Side-chain replacements in a minibinder for a Clostridium phosphatidylinositol kinase

Target, a Clostridium phosphatidylinositol kinase or possibly one domain of it: MTNNHIEDKEHTHKNEPHIHGGKYIGEKKDGKAHGEGTYLYKDGSKYVGQWKDDKMHGQGVHTWACGEKYIGQWENDDKHGYGIYTWPDGESYVGQWKNGIKYGDGIYTFSNGEKYIGEWKDDKIHGEGIYICEDGEKYIGTWEDDEAVSYKKI

Starting design, a 91-residue helical minibinder: MSKQEKLFEKIKKVFKEKDPELVKLLEELEKNPKDKELIEKAGEKGFKYLKDPSASEKVKKMAEFLLIAIQGPEVMDFVFEQFGLDPEDEQ

Structure prediction before any mutation:
Amino acid sequence: MTNNHIEDKEHTHKNEPHIHGGKYIGEKKDGKAHGEGTYLYKDGSKYVGQWKDDKMHGQGVHTWACGEKYIGQWENDDKHGYGIYTWPDGESYVGQWKNGIKYGDGIYTFSNGEKYIGEWKDDKIHGEGIYICEDGEKYIGTWEDDEAVSYKKI
Amino acid sequence: MSKQEKLFEKIKKVFKEKDPELVKLLEELEKNPKDKELIEKAGEKGFKYLKDPSASEKVKKMAEFLLIAIQGPEVMDFVFEQFGLDPEDEQ
């Protein structure tokens, strides 16, 4: 680790409302998506999974037209609980989500194979964790807002 | 056997004596794969091992597989395709 700032991807796609221009194929209750179903967005994005009252809910896979994907739990159209997010360049996050935001414990894998394993807050590395460098060296420490505060080699 | 169950079997072999409680959680998850409390408990154990500097690399790798496997059987085909995992691979 040659500097204190970590270059994780801070932005993930926000889910768009199912109001305009897409197509729902699946189970319904009282005219609303409810149960298993697929929603095809106009831009080529897609959701396959569970629904509750026109909202993504339970387990599902969302693929965005840009190639980003989320696999995991949903609540009220937001990524929630345990889930996996992948970027087309090979980066990934495996961990906890709340209201569409990375939080709690997670593993972030960078495109060069480096990893951060630890705590997250507001889509940023924040709290205690372990950083694994490209050469395999490991550092345990504390981060705030993607910046290393203190760490030592282990 | 499903892809999730195959992955759980690999994980259970590693944790059979080290963490019998985790093995029991995985057996319960096979029966109730959408149970939020079981998923949360299994995830907490996975991160406990991943954050433990003294845990072996094999234990840490199985803990990573655990975090993937708890996503449920319906999404395992997609997860395996995305991460290139093959439960049939020999050690």

The site is a face of the target built mostly from strands. It carries nonpolar and aromatic side chains, including Val61, Ile71, Tyr82, Ile84 and Ile107, along with charged ones such as Lys69, Asp105 and Lys115. The binder lays helices 3, 4 and 5 across it. All structures and outcomes here are model predictions, not experimental results. Replacements refer to binder positions, and each variant is built on the best design so far, the incumbent, initially the starting design.

With F78W, affinity for the target is predicted to increase. On helix 5, Phe78 lies against the target's Val61, Lys69 and Ile71, whereas the tryptophan packs only on Val61. Its broader ring may cover that nonpolar spot better, though the contacts do not show why it wins. This becomes the incumbent.

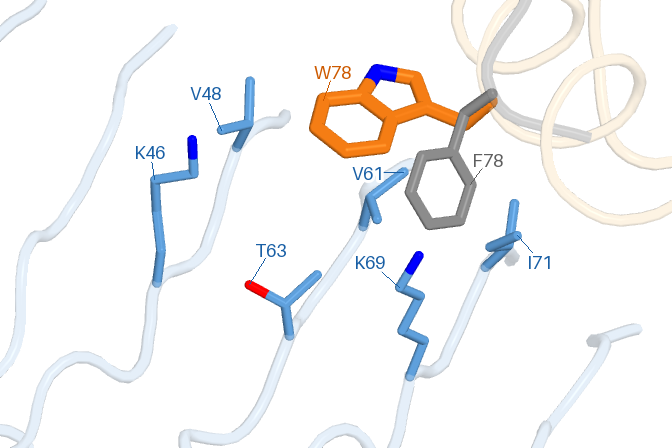
F78W near target Val61, Lys69 and Ile71, with the old side chain gray, the new one orange and target residues blue. In every panel, a dashed line is a polar contact in that particular model; the discussion ignores those that don't recur across predictions.

The K34E and V75L variant is weighed against the incumbent, and its predicted binding is better. In a binder loop, Glu34 hydrogen-bonds to target Gln50, which the lysine only leaned on. On helix 5, Leu75 keeps the valine's contact with target Ile71 and trades Val61 for Gln59, Gly60 and Gly72. Glycines leave backbone exposed, and the longer leucine plausibly fills the space above them. Either replacement could be responsible, and both are kept.

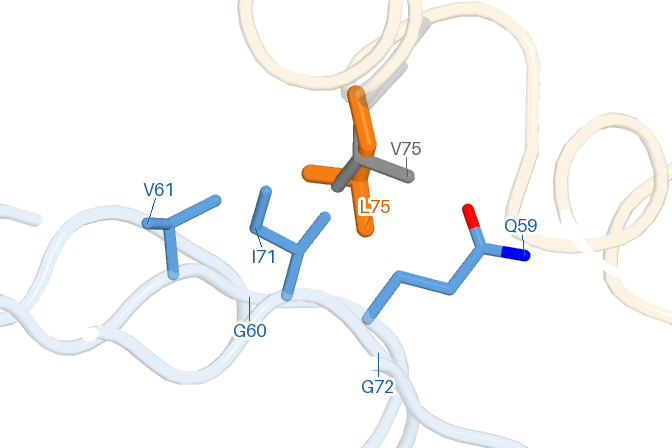
V75L with target Gln59, Gly60, Val61, Ile71 and Gly72.

For E44K with Q82I, the computed verdict is detrimental. Position 44 on helix 3 only grazes target Tyr82 with either side chain. On helix 5, Ile82 still meets target Ile71 but gives up the glutamine's hydrogen bond to Lys69 and its contact with Thr86. A nonpolar side chain may be a poor match for these polar neighbours. The incumbent stays.

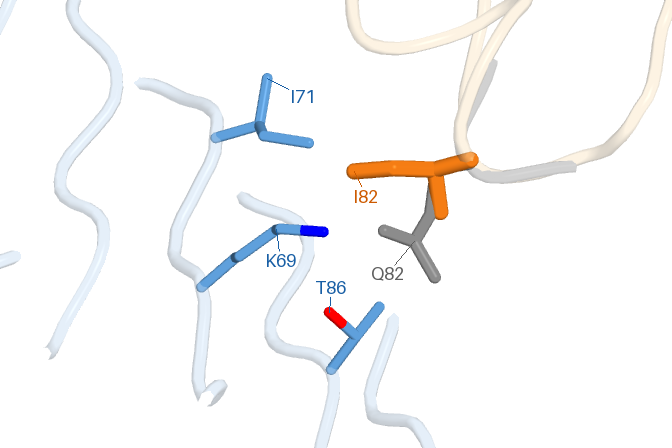
Q82I with target Lys69, Ile71 and Thr86.

With E64Q and F83K, modelled affinity falls sharply, and the pair is dropped. No reliable binding pose emerges, so only the old contacts offer clues. Glu64 on helix 4 forms a salt bridge with target Lys115, which neutral glutamine cannot do. Phe83 on helix 5 rests on target Ile84, an unpromising place for a charged lysine.

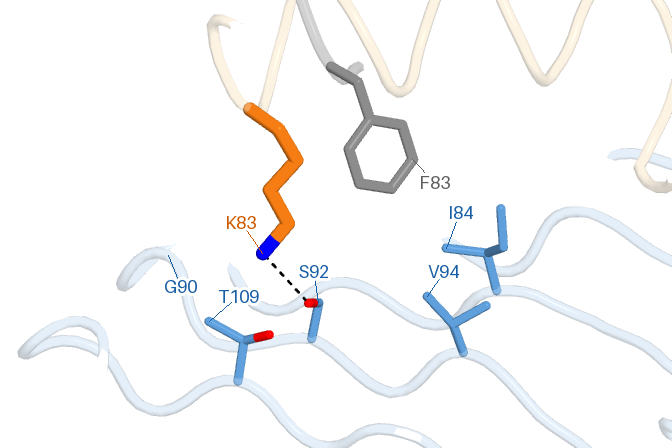
F83K with target Ile84, Ser92 and Val94.

The variant carrying K36E and E44K is predicted to bind worse than the incumbent. On helix 3, the salt bridge from Lys36 to target Glu75 gives way to two acids close together, a likely cost. Lys44 gains a backbone hydrogen bond with target Tyr82, while binder Gln71 loses one with target Gln59. Neither replacement is kept.

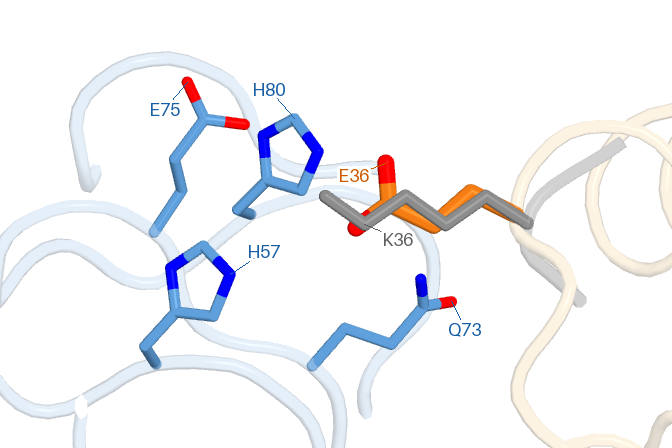
K36E with target Gln73, Glu75 and His80.

For I39M, Q71L and W78M together, the predicted verdict is strongly detrimental. Met39 on helix 3 only skims target Gln73 and Tyr82, where isoleucine packed. Met78 retains target Val61 but loses Thr63 and Ile71. Leu71 on helix 4 keeps the old contacts and adds target Tyr82. The flexible methionines may fill their places less well, but blame cannot be apportioned, and the set is discarded.

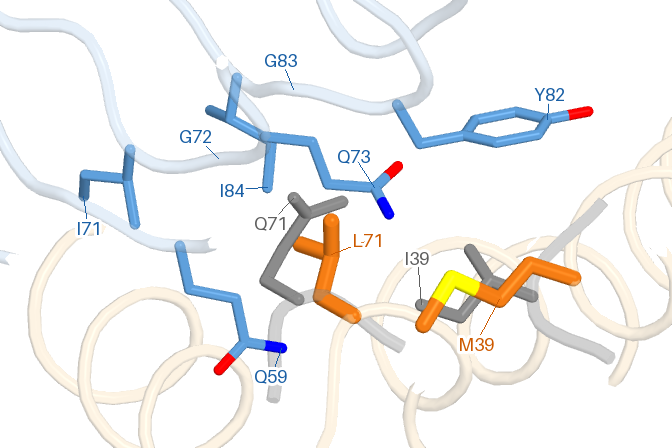
Q71L and I39M with target Gln59, Gln73, Tyr82 and Ile84.

With P33N and K51H, affinity is expected to drop steeply, leaving the incumbent in place. The variant has no dependable pose. In the incumbent, loop residue Pro33 makes a backbone hydrogen bond to target Gln59, and Lys51 on helix 3 pairs with target Asp105. Asparagine may loosen the loop, and histidine, shorter and mostly neutral, is a poor salt-bridge partner.

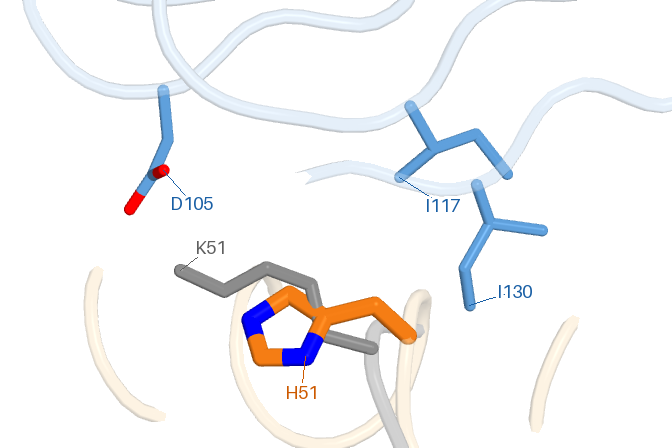
K51H laid onto the earlier design's pose, with target Asp105, Ile117 and Ile130.

E44K is compared with the incumbent on its own, and its predicted binding is about equivalent. The lysine makes a backbone hydrogen bond with target Tyr82, which the glutamate only brushed, but such a bond needs no particular side chain. This suggests that Q82I and K36E account for the losses in their earlier pairings with it. Glu44 stays.

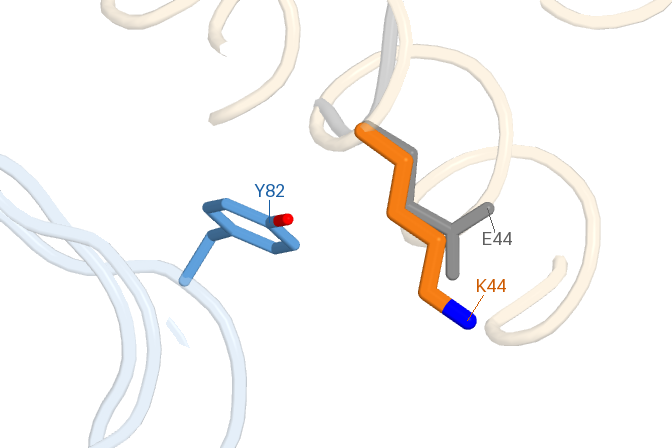
E44K with target Tyr82.

For K36E, K60L and I68Y together, the computed verdict is beneficial. Glu36 again sits near the like-charged target Glu75. On helix 4, Leu60 removes a positive charge from beside target Lys138, although binder Glu57 loses its salt bridge to that lysine. Tyr68 touches target Ile84 and Val94 more lightly than isoleucine did, while neighbouring binder Leu67 gains target Tyr82 and Val94, and binder Leu75 gains target Val61. Relieved repulsion and resettled packing may outweigh the cost at position 36, but no replacement is isolated. All three enter the new incumbent.

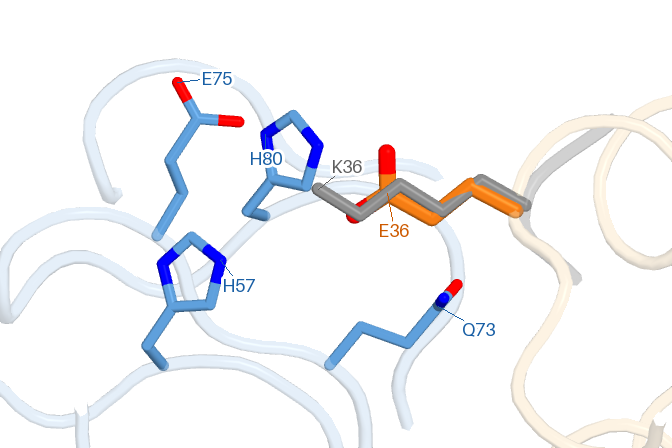
K36E with target His57, Gln73, Glu75 and His80.

With E36M and Q82E, predicted affinity stays about level. Met36 ends the repulsion with target Glu75 and packs on Gln73. Binder Gln82 now only rests on target Thr86, whereas glutamate adds a hydrogen bond to it and a salt bridge to Lys69. These attractive contacts do not explain the flat result, though exposed polar pairs often gain little over contact with water. The incumbent stays.

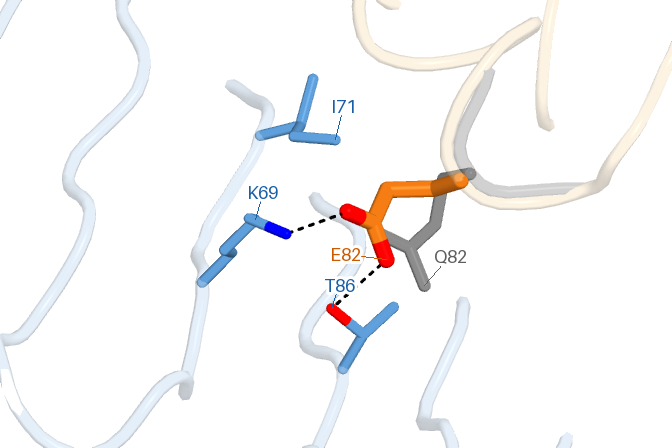
Q82E with target Lys69, Ile71 and Thr86.

The I70A, L75I and Q82M variant is predicted to bind far worse and is set aside. On helix 4, Ala70 loses the isoleucine's hold on target Tyr82, and Met82 on helix 5 finds no lasting partner. Ile75 meets target Ile71 and Ile84 but leaves Gln59, Val61 and both glycines. Branching close to the backbone may deny it leucine's reach.

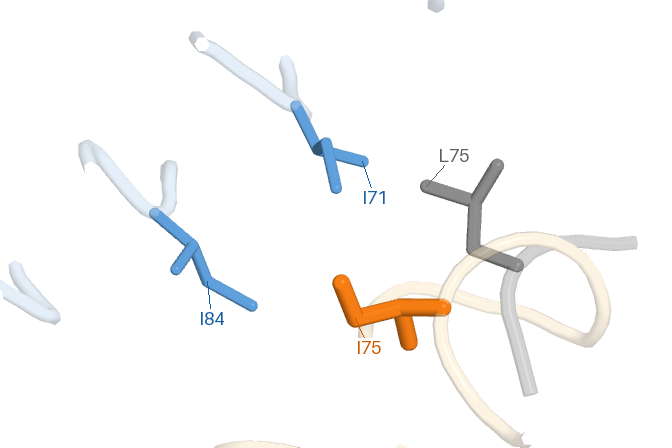
L75I with target Ile71 and Ile84, the old binder laid onto the new pose.

For E64Y alone, the modelled verdict is strongly detrimental. Tyrosine preserves the contact with target Ile107 but loses the salt bridge to Lys115. Elsewhere, binder Phe47 and Leu67 slip off target Gly95 and Tyr82, respectively. The charge pair probably helps to position helix 4, which would also fit the result with E64Q. Glu64 is retained.

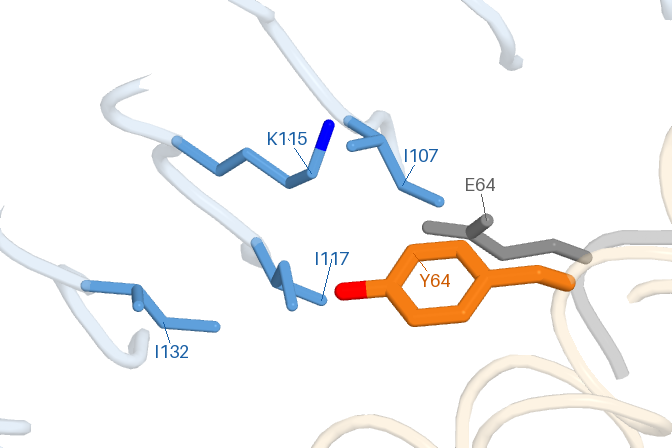
E64Y with target Ile107, Lys115 and Ile117.

With K51R, L67F and Q71R, affinity is predicted to decrease greatly. Arg51 switches its salt bridge from target Asp105 to Glu119. Phe67 has the same partners as leucine, and Arg71 adds packing and a hydrogen bond to the backbone of target Tyr82. Binder Phe47, however, loses that tyrosine, so the bulkier side chains may be displacing an existing fit. None is kept.

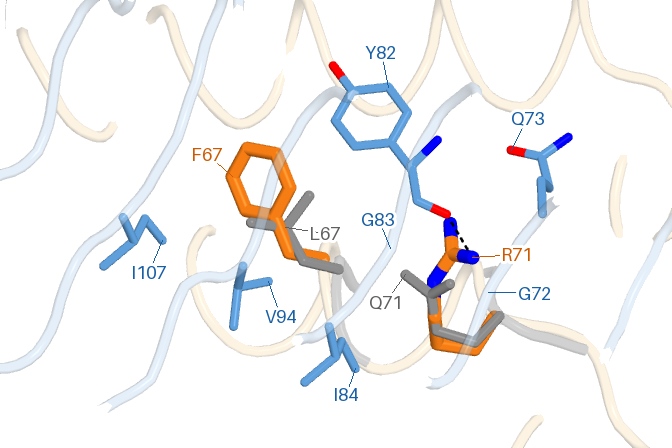
Q71R and L67F with target Tyr82, Ile84, Val94 and Ile107.

Against the incumbent, the P33S and G72M variant has far worse computed binding. Ser33 loses the backbone hydrogen bond to target Gln59, and Met72, in the loop after helix 4, packs on that glutamine instead. Binder Ile39 and Leu67 also shed contacts. Proline and glycine both shape loops, so either replacement could disturb the backbone. The incumbent stays.

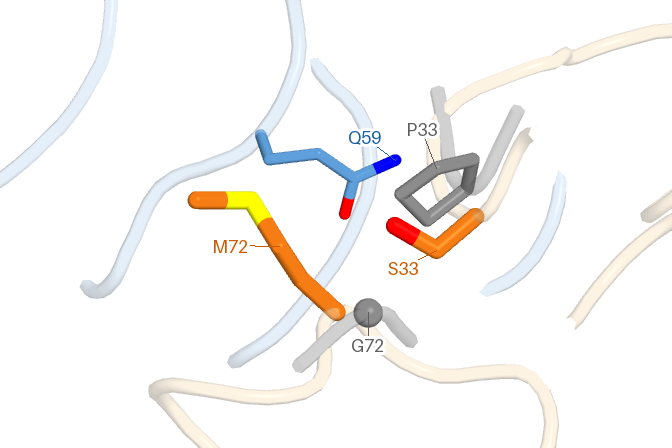
G72M and P33S with target Gln59.

For I70L, L75I and Q82N, the predicted verdict is severely detrimental. Leu70 fails to hold target Tyr82, and Ile75 keeps only target Ile71. Asn82 hydrogen-bonds to target Lys69, without rescuing the variant. Since leucine and isoleucine are equal in size, the lost packing points to side-chain shape. The set is dropped.

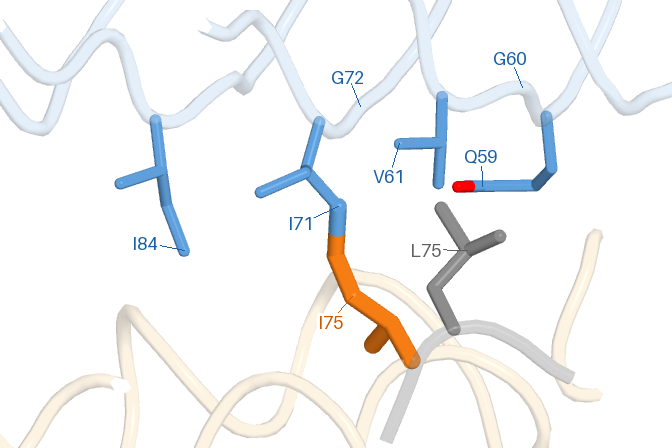
L75I with target Gln59, Gly60, Val61, Ile71, Gly72 and Ile84.

With L75I and F83L, affinity is expected to fall a long way. Ile75 again retreats to target Ile71, and Leu83 does not maintain the phenylalanine's contact with target Ile84. Helix 5 seems to lose its grip in two places. L75I thus recurs in large losses, though never alone. Both replacements are discarded.

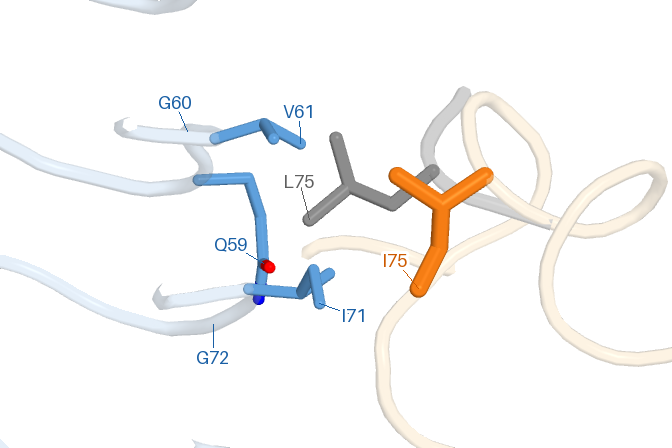
L75I with target Gln59, Gly60, Val61, Ile71 and Gly72.

The G43F, L50E and E64K variant is predicted to bind far worse than the incumbent. On helix 3, Phe43 spreads over target Tyr82, Gly95, Gln96 and Asp105, where glycine only grazed the tyrosine, and Glu50 puts a charge against nonpolar target Ile107. Lys64 loses both Ile107 and the salt bridge to target Lys115. Mismatched charges or a ring wedged into a tight space could each be responsible, and nothing is kept.

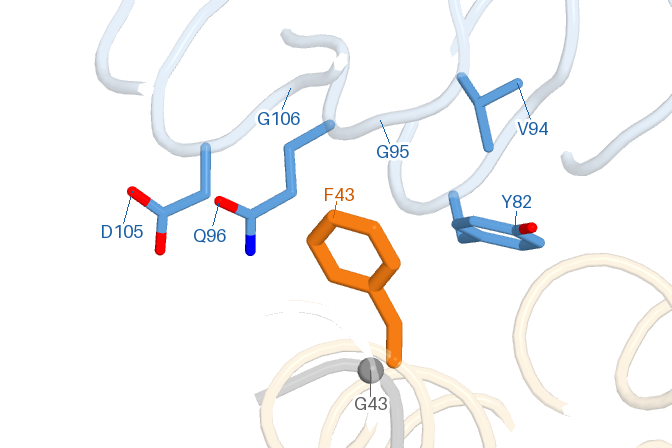
G43F with target Tyr82, Gly95, Gln96 and Asp105.

The best design overall carries K34E, K36E, K60L, I68Y, V75L and F78W. It is predicted to bind far better than the start, and its interface is modelled with confidence.

Final design: MSKQEKLFEKIKKVFKEKDPELVKLLEELEKNPEDEELIEKAGEKGFKYLKDPSASEKVLKMAEFLLYAIQGPELMDWVFEQFGLDPEDEQ

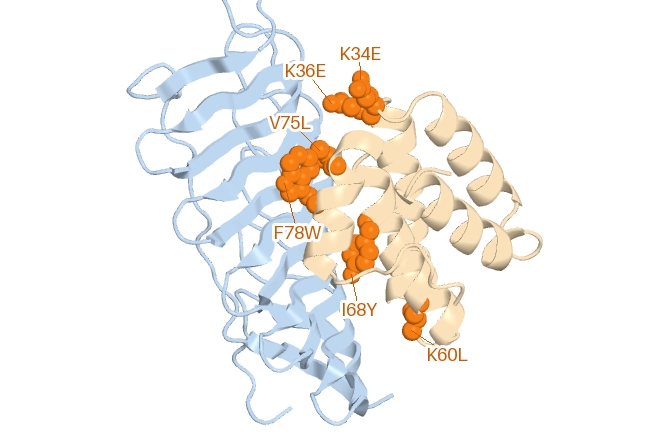
The whole final complex, with the target pale blue, the binder pale orange and side chains that differ from the start as orange spheres.

The predictions favor a binder that covers this target's strands with well-fitted nonpolar side chains. Binder Ile39, Phe47, Leu67 and Ile70 surround target Tyr82, while binder Phe47, Leu50 and Leu67 cover target Ile107. On helix 5, the preference is for tryptophan at 78 over target Val61 and Ile71, leucine at 75 reaching target Gly60 and Gly72, and phenylalanine at 83 on target Ile84.

Around that core, the predictions favor an acid at binder position 64 for target Lys115, lysine at 51 for target Asp105, and proline at 33 beside target Gln59. The evidence is most direct at positions 78 and 64, which were changed singly. Position 44 tolerates either charge, and 82 appears to suit glutamine or glutamate. Glu36 is carried along with no sign that it helps.

The predictions argue against removing the acid at 64 and, less directly, against isoleucine at 75, replacing Ile70 or the loop residues Pro33 and Gly72, and putting charge on the nonpolar patches. They also disfavor added bulk near target Tyr82 when it comes at the expense of packing already in place.